The starting design was a 91-residue helical minibinder that sat with its second and third helices against the target, a RadC-like JAB domain-containing protein from Pedobacter.

Target sequence: MYTSITPTAYLLHDTENFYYRSKNSLNRQYIPGNSYHTCKMAKEVIGPGQSGYWLMLFDGSGTLKHTQKMGAAGEGFGEIKNLLQTALQHQCLSMVLVSYTDGYYQANSTDLLYNIRLITAAYGISMVLLDHIVIEFDGYYSYRDNGLLTYLEN

Starting binder sequence: SKLEELLKEMEKDSKELEGIIKLAQTDPEAAKKKADKAIEKAEKTAEKLAEELNAGAESGKKKDRETAKKALKELMKAIFLIFIVKEIRDN

Computed backbone of the complex, before any changes:
Amino acid sequence: MYTSITPTAYLLHDTENFYYRSKNSLNRQYIPGNSYHTCKMAKEVIGPGQSGYWLMLFDGSGTLKHTQKMGAAGEGFGEIKNLLQTALQHQCLSMVLVSYTDGYYQANSTDLLYNIRLITAAYGISMVLLDHIVIEFDGYYSYRDNGLLTYLEN
Amino acid sequence: SKLEELLKEMEKDSKELEGIIKLAQTDPEAAKKKADKAIEKAEKTAEKLAEELNAGAESGKKKDRETAKKALKELMKAIFLIFIVKEIRDN
Repeated sequence: MYTSITPTAYLLHDTENFYYRSKNSLNRQYIPGNSYHTCKMAKEVIGPGQSGYWLMLFDGSGTLKHTQKMGAAGEGFGEIKNLLQTALQHQCLSMVLVSYTDGYYQANSTDLLYNIRLITAAYGISMVLLDHIVIEFDGYYSYRDNGLLTYLEN
Repeated sequence: SKLEELLKEMEKDSKELEGIIKLAQTDPEAAKKKADKAIEKAEKTAEKLAEELNAGAESGKKKDRETAKKALKELMKAIFLIFIVKEIRDN
């Protein structure tokens, strides 16, 4: 179970200025129920001016371990087996999907079915889809916040 | 409503898939013969149901929102059952 964690600053030891630029995004922990934090983390690790379809991978302690572009704008996230394989390669148990839109996003059947299929496949190997975030020009949409992302029931 | 009709159709498709899973326990070859048509039907229903879901979920009417919640749960169940029946077909 993921417990509430006080913000933990950890430093990204890159070149001399990275820490200074990313002060508010130093926390690389997934925080359940805080899609705003998830969106901020995504923007910081992906960077400004980006588009396309991205996978964020978290380890068993909820720490972001890897972020990868899975498709260019219009291409989608790709085959589900590839996402799961990438997660396994990085020893990660949980995922956030991130994509970009030019306007306001509305949930649609293509994305809903993709999320459900990913959840179903991940369940079989004890992996989870934490959220699907769509970054808008001046905001974001979260599938979890809108009640359209649930774990499979048996 | 269209959402309610699709929900009922999805429930029917799910029951057929469950029947195939049960059949596979005693007669795997009979289950394999039934799998393709049942999968195709359920996938078509699932796509239609997914298209209708957002309208019902955003409705100002409580009844429509409750139907959408049931539809989402049934859709997730159906996708899981389709996955299992595909495994039966392919093994």

All structures and outcomes here were computed, not measured. From binder helix 2, Ala50 rested against target Ser109 and Leu113, while Asn54 hydrogen-bonded to the backbone of target Ala107. From binder helix 3, Leu75, Met76, Ile79 and Phe80 lined a target helix between Leu113 and Thr120. Binder Leu72 and Met76 also reached the target loop carrying Leu148, Thr150 and Leu152. Each variant was compared with its parent, the best design up to that point.

The first edit was Leu53→Phe, on helix 2, where the leucine only grazed target Leu112. Introduced into this binder, it was predicted to be neutral for binding. The ring lay against target Leu112 and Leu148, but binder Asn54 lost its packing with target Ala107, so gain and loss may have cancelled. The parent stayed.

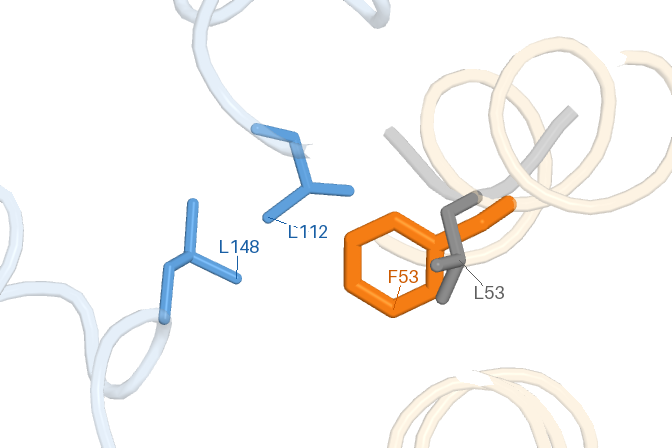
Leu53→Phe beside target Leu112 and Leu148, with the old side chain gray, the new one orange and target residues blue. Only one of the repeated predictions is pictured each time, with dashes for its possible hydrogen bonds; some don't hold up in repeat predictions, and the text doesn't count them.

Met76→Thr changed a helix 3 residue that touched target Ile116, Ile119, Thr150 and Leu152. The model reported greatly improved binding. Threonine kept those partners except Ile119, which suggests that a compact side chain suited the space between the target's helix and loop better than a long, flexible one. This variant became the parent.

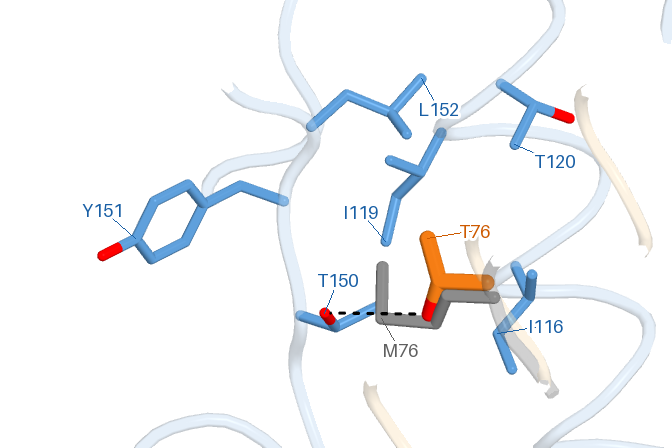
Met76→Thr among target Ile116, Ile119, Thr150 and Leu152.

Thr76→Lys then replaced that threonine, next to target Ile116, Thr150 and Leu152. With this edit, the binder was expected to grip far more loosely than the parent. No reliable pose emerged, but a long, charged side chain would plausibly be costly in such a largely nonpolar spot. Threonine was retained.

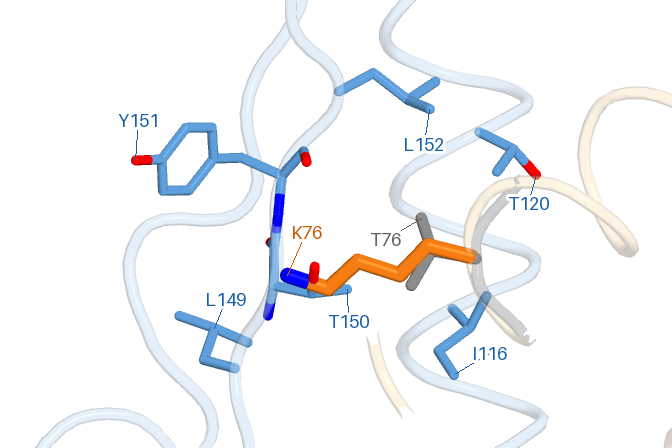
Thr76→Lys laid onto the parent's pose, near target Ile116, Thr150 and Leu152.

Leu53→Phe came up again, now alongside Thr76, with the leucine packed against target Leu112. This binder was predicted to engage the target much less tightly than the parent and was dropped. As before, the ring met target Leu112 and Leu148, and binder Asn54 lost its packing with target Ala107. The contacts did not explain why the same edit fared so differently in the two backgrounds.

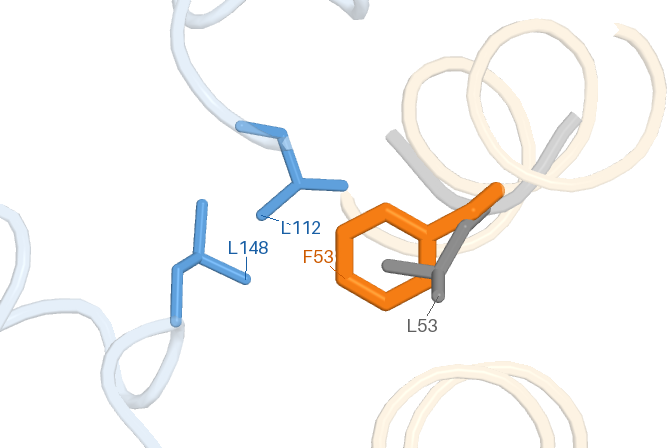
Leu53→Phe in the Thr76 parent, with target Leu112 and Leu148.

Leu72→His altered a helix 3 leucine that leaned on target Leu148 and Thr150. Computationally, the variant bound very unfavorably compared with the parent, and it could not be placed with confidence. A polar ring was probably a poor substitute for leucine's hydrophobic contact with the loop.

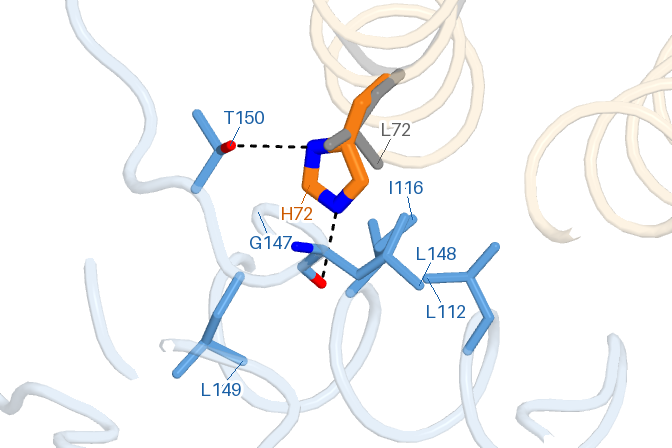
Leu72→His near target Leu112, Ile116, Leu148 and Thr150.

Leu53→Ser shortened the side chain touching target Leu112. The edit was modelled as roughly neutral for binding and was not kept. Serine only brushed target Ser109, and the pose shifted: binder Ala50 and Asn54 gave up packing contacts but formed hydrogen bonds to that target serine. The polar contacts may have made up for the lost packing.

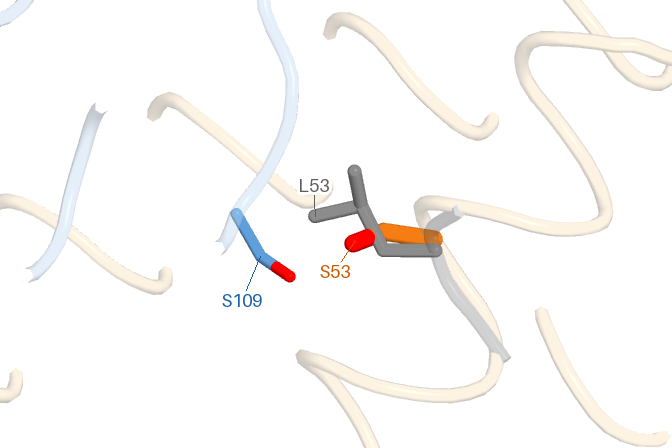
Leu53→Ser beside target Ser109, with the parent laid onto the new pose.

Ala50→Tyr put an aromatic ring where a methyl group had met target Ser109 and Leu113. The prediction was severely impaired binding, with no trustworthy pose. Helix 2 likely sat too close to the target here to accommodate tyrosine.

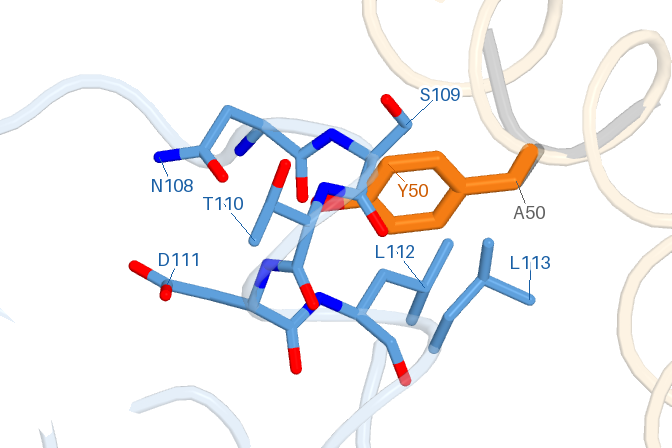
Ala50→Tyr laid onto the parent's pose, by target Ser109, Leu112 and Leu113.

Glu47→Lys reversed the charge of a helix 2 residue in marginal contact with target Leu113. Once it was made, the expected grip was far looser than the parent's, and the pose became uncertain. So light a contact did not account for the result, although the charge may have mattered at longer range or within the binder.

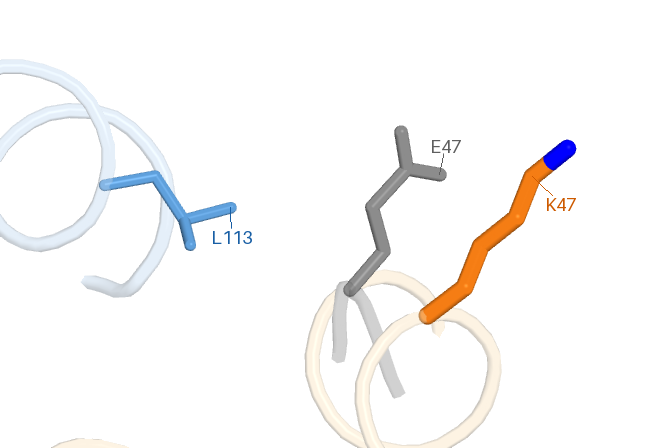
Glu47→Lys next to target Leu113.

Phe83→Met changed a helix 3 residue that had no consistent contact with the target. The binder bearing it was predicted to engage more tightly than the parent. Methionine settled against target Thr120, perhaps because its flexible chain could reach a surface that the rigid ring could not. The edit joined Thr76 in the new parent.

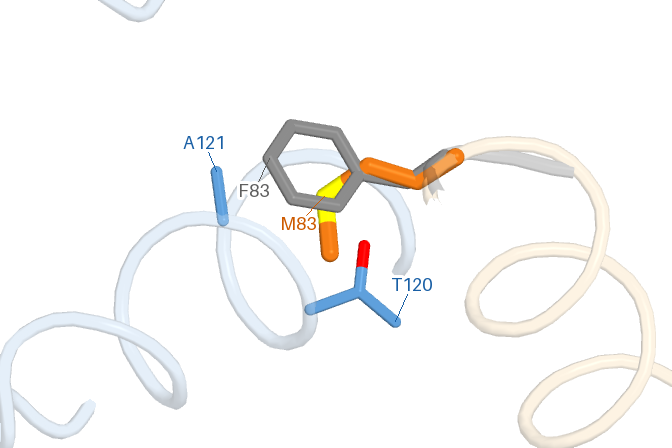
Phe83→Met with target Thr120 and Ala121.

Asn54→Trp replaced a residue that, in this parent, touched target Ala107 and Asn108 and hydrogen-bonded to the latter's backbone. In the computation, it bound unfavorably compared with the parent. Tryptophan kept both neighbors and added target Tyr141, Tyr143 and Leu148, but the hydrogen bond disappeared and binder Ala50 came off target Ser109. The wider footprint apparently did not repay those losses.

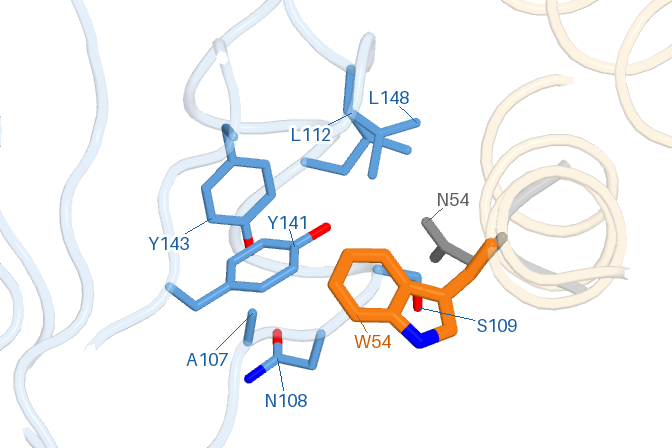
Asn54→Trp among target Ala107, Asn108, Tyr141, Tyr143 and Leu148.

Leu53→Ile/Asn54→Val/Glu58→Ile edited helix 2, where the leucine touched target Leu112, the asparagine held target Ala107 and Asn108, and the glutamate skimmed Ala107. Together, the edits were a predicted improvement for binding. Ile53 and Val54 kept the same packing partners, without the hydrogen bond, and Ile58 made no lasting contact. Binder Glu51 now met target Ser109, and binder Leu72 reached target Leu112. Compact branched side chains may have seated the helices better, though no single edit could be credited. All three were carried forward.

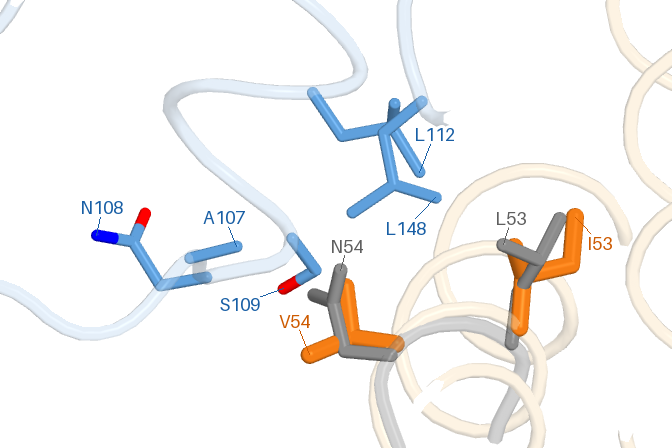
Leu53→Ile and Asn54→Val near target Ala107, Asn108 and Leu112.

Ala50→Ile enlarged the alanine facing target Ser109 and Leu113. The model returned much weaker binding. Isoleucine added target Leu112, and neighboring contacts rearranged: some formed, but binder Ile53 lost target Leu112 and binder Val54 lost target Ala107. As with tyrosine, extra bulk probably disturbed the seating of helix 2.

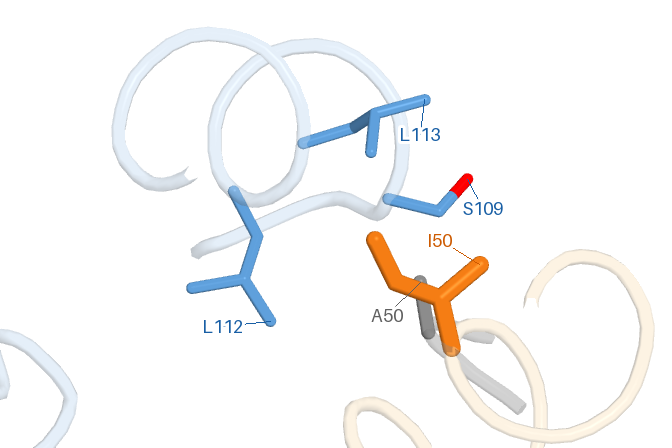
Ala50→Ile against target Ser109, Leu112 and Leu113.

Ile79→His/Phe80→Ser/Met83→Asn changed helix 3. On the target, the isoleucine had covered Ile116 and Arg117, the phenylalanine Thr120, Tyr123 and Leu152, and the methionine Thr120 and Ala121. The resulting binder was expected to hold far more loosely than the parent. Binder Asn83 hydrogen-bonded to target Thr120, but these positions no longer reached target Arg117, Ala121 or Tyr123. Loss of hydrophobic coverage was the likely cause, with each edit's share unknown.

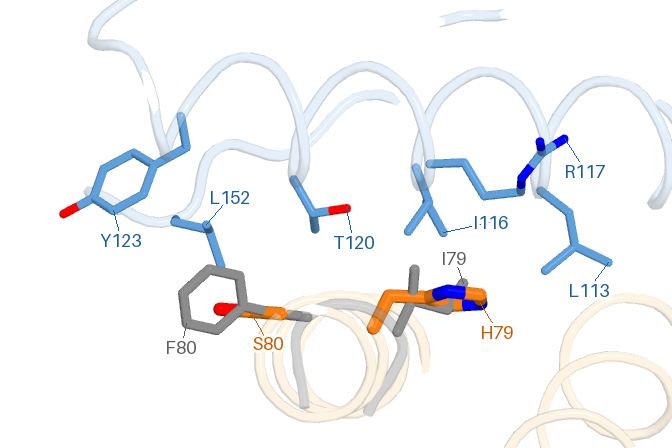
Ile79→His and Phe80→Ser with target Ile116, Arg117, Thr120, Tyr123 and Leu152.

In Ser14→Val/Thr76→Asn/Met83→Leu, the helix 1 serine had no regular target partner. The threonine touched target Ile116, Thr150 and Leu152, by now with a hydrogen bond to Thr150, and the methionine lay on target Thr120 and Ala121. This variant was modelled as engaging less tightly than the parent. Asn76 kept only target Ile116, Leu83 made just glancing contact, and Val14 stayed off the interface. Thinner packing along helix 3 seemed responsible, although the edits were not separated.

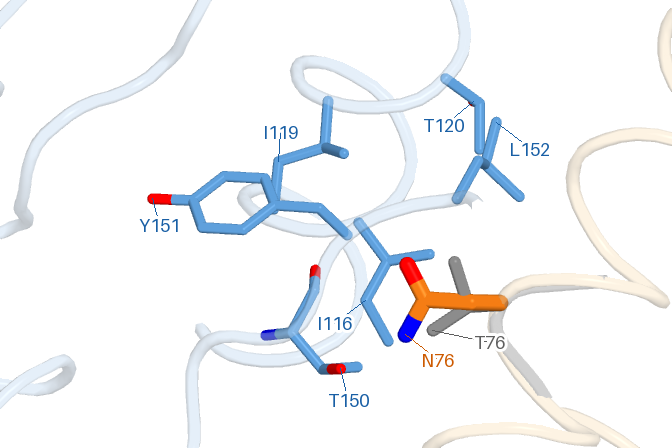
Thr76→Asn beside target Ile116, Thr150 and Leu152.

Ile53→Tyr/Val54→Tyr/Lys73→Asn replaced an isoleucine on target Leu112, a valine on target Ala107 and Asn108, and a helix 3 lysine salt-bridged to target Glu153. Computationally, it bound far less favorably than the parent. Tyr53 moved to target Leu148, while Tyr54 added target Leu112 and a hydrogen bond to the backbone of target Asn108. The salt bridge vanished, and binder Glu51 left target Ser109. Crowding, the missing charge pair or both could have been to blame.

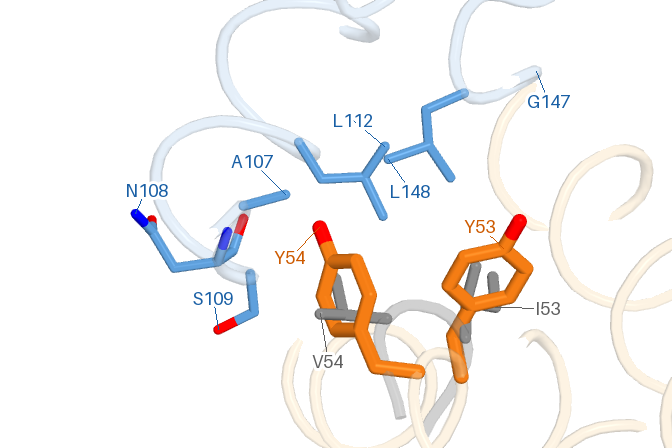
Ile53→Tyr and Val54→Tyr near target Ala107, Asn108, Leu112 and Leu148.

The best design overall carried Leu53→Ile/Asn54→Val/Glu58→Ile/Met76→Thr/Phe83→Met. It had a confidently modelled interface and was predicted to bind far better than the start.

Final binder sequence: SKLEELLKEMEKDSKELEGIIKLAQTDPEAAKKKADKAIEKAEKTAEKLAEEIVAGAISGKKKDRETAKKALKELTKAIFLIMIVKEIRDN

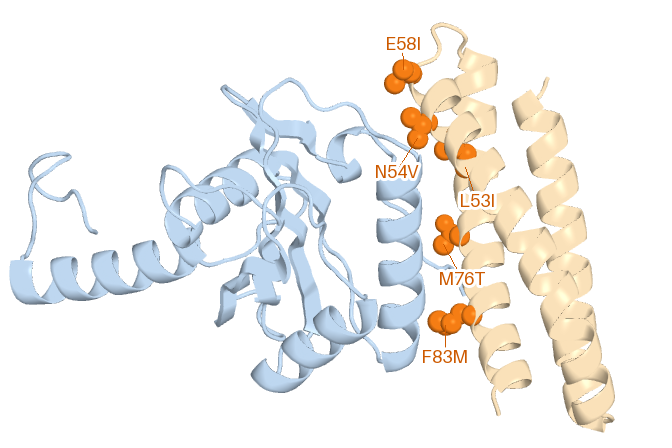
The final complex, with the target pale blue, the binder pale orange and side chains that differ from the start as orange spheres.

Against this target, the predictions favored a mostly hydrophobic face on binder helix 3. Leu72, Leu75, Ile79, Phe80 and a flexible Met83 covered the target helix from Leu112 to Tyr123 and the adjoining loop. A compact threonine suited binder position 76, and binder Lys73 paired with target Glu153, though that pair was never tested alone. On binder helix 2, they favored a small alanine at 50, glutamate over lysine at 47, and Ile53 and Val54 as a set with Ile58. They argued against bulk at 50, large aromatics at 53 and 54, lysine at 76, and polar replacements at 72 or across 79, 80 and 83 together. Reaching more target residues did not by itself improve predicted binding.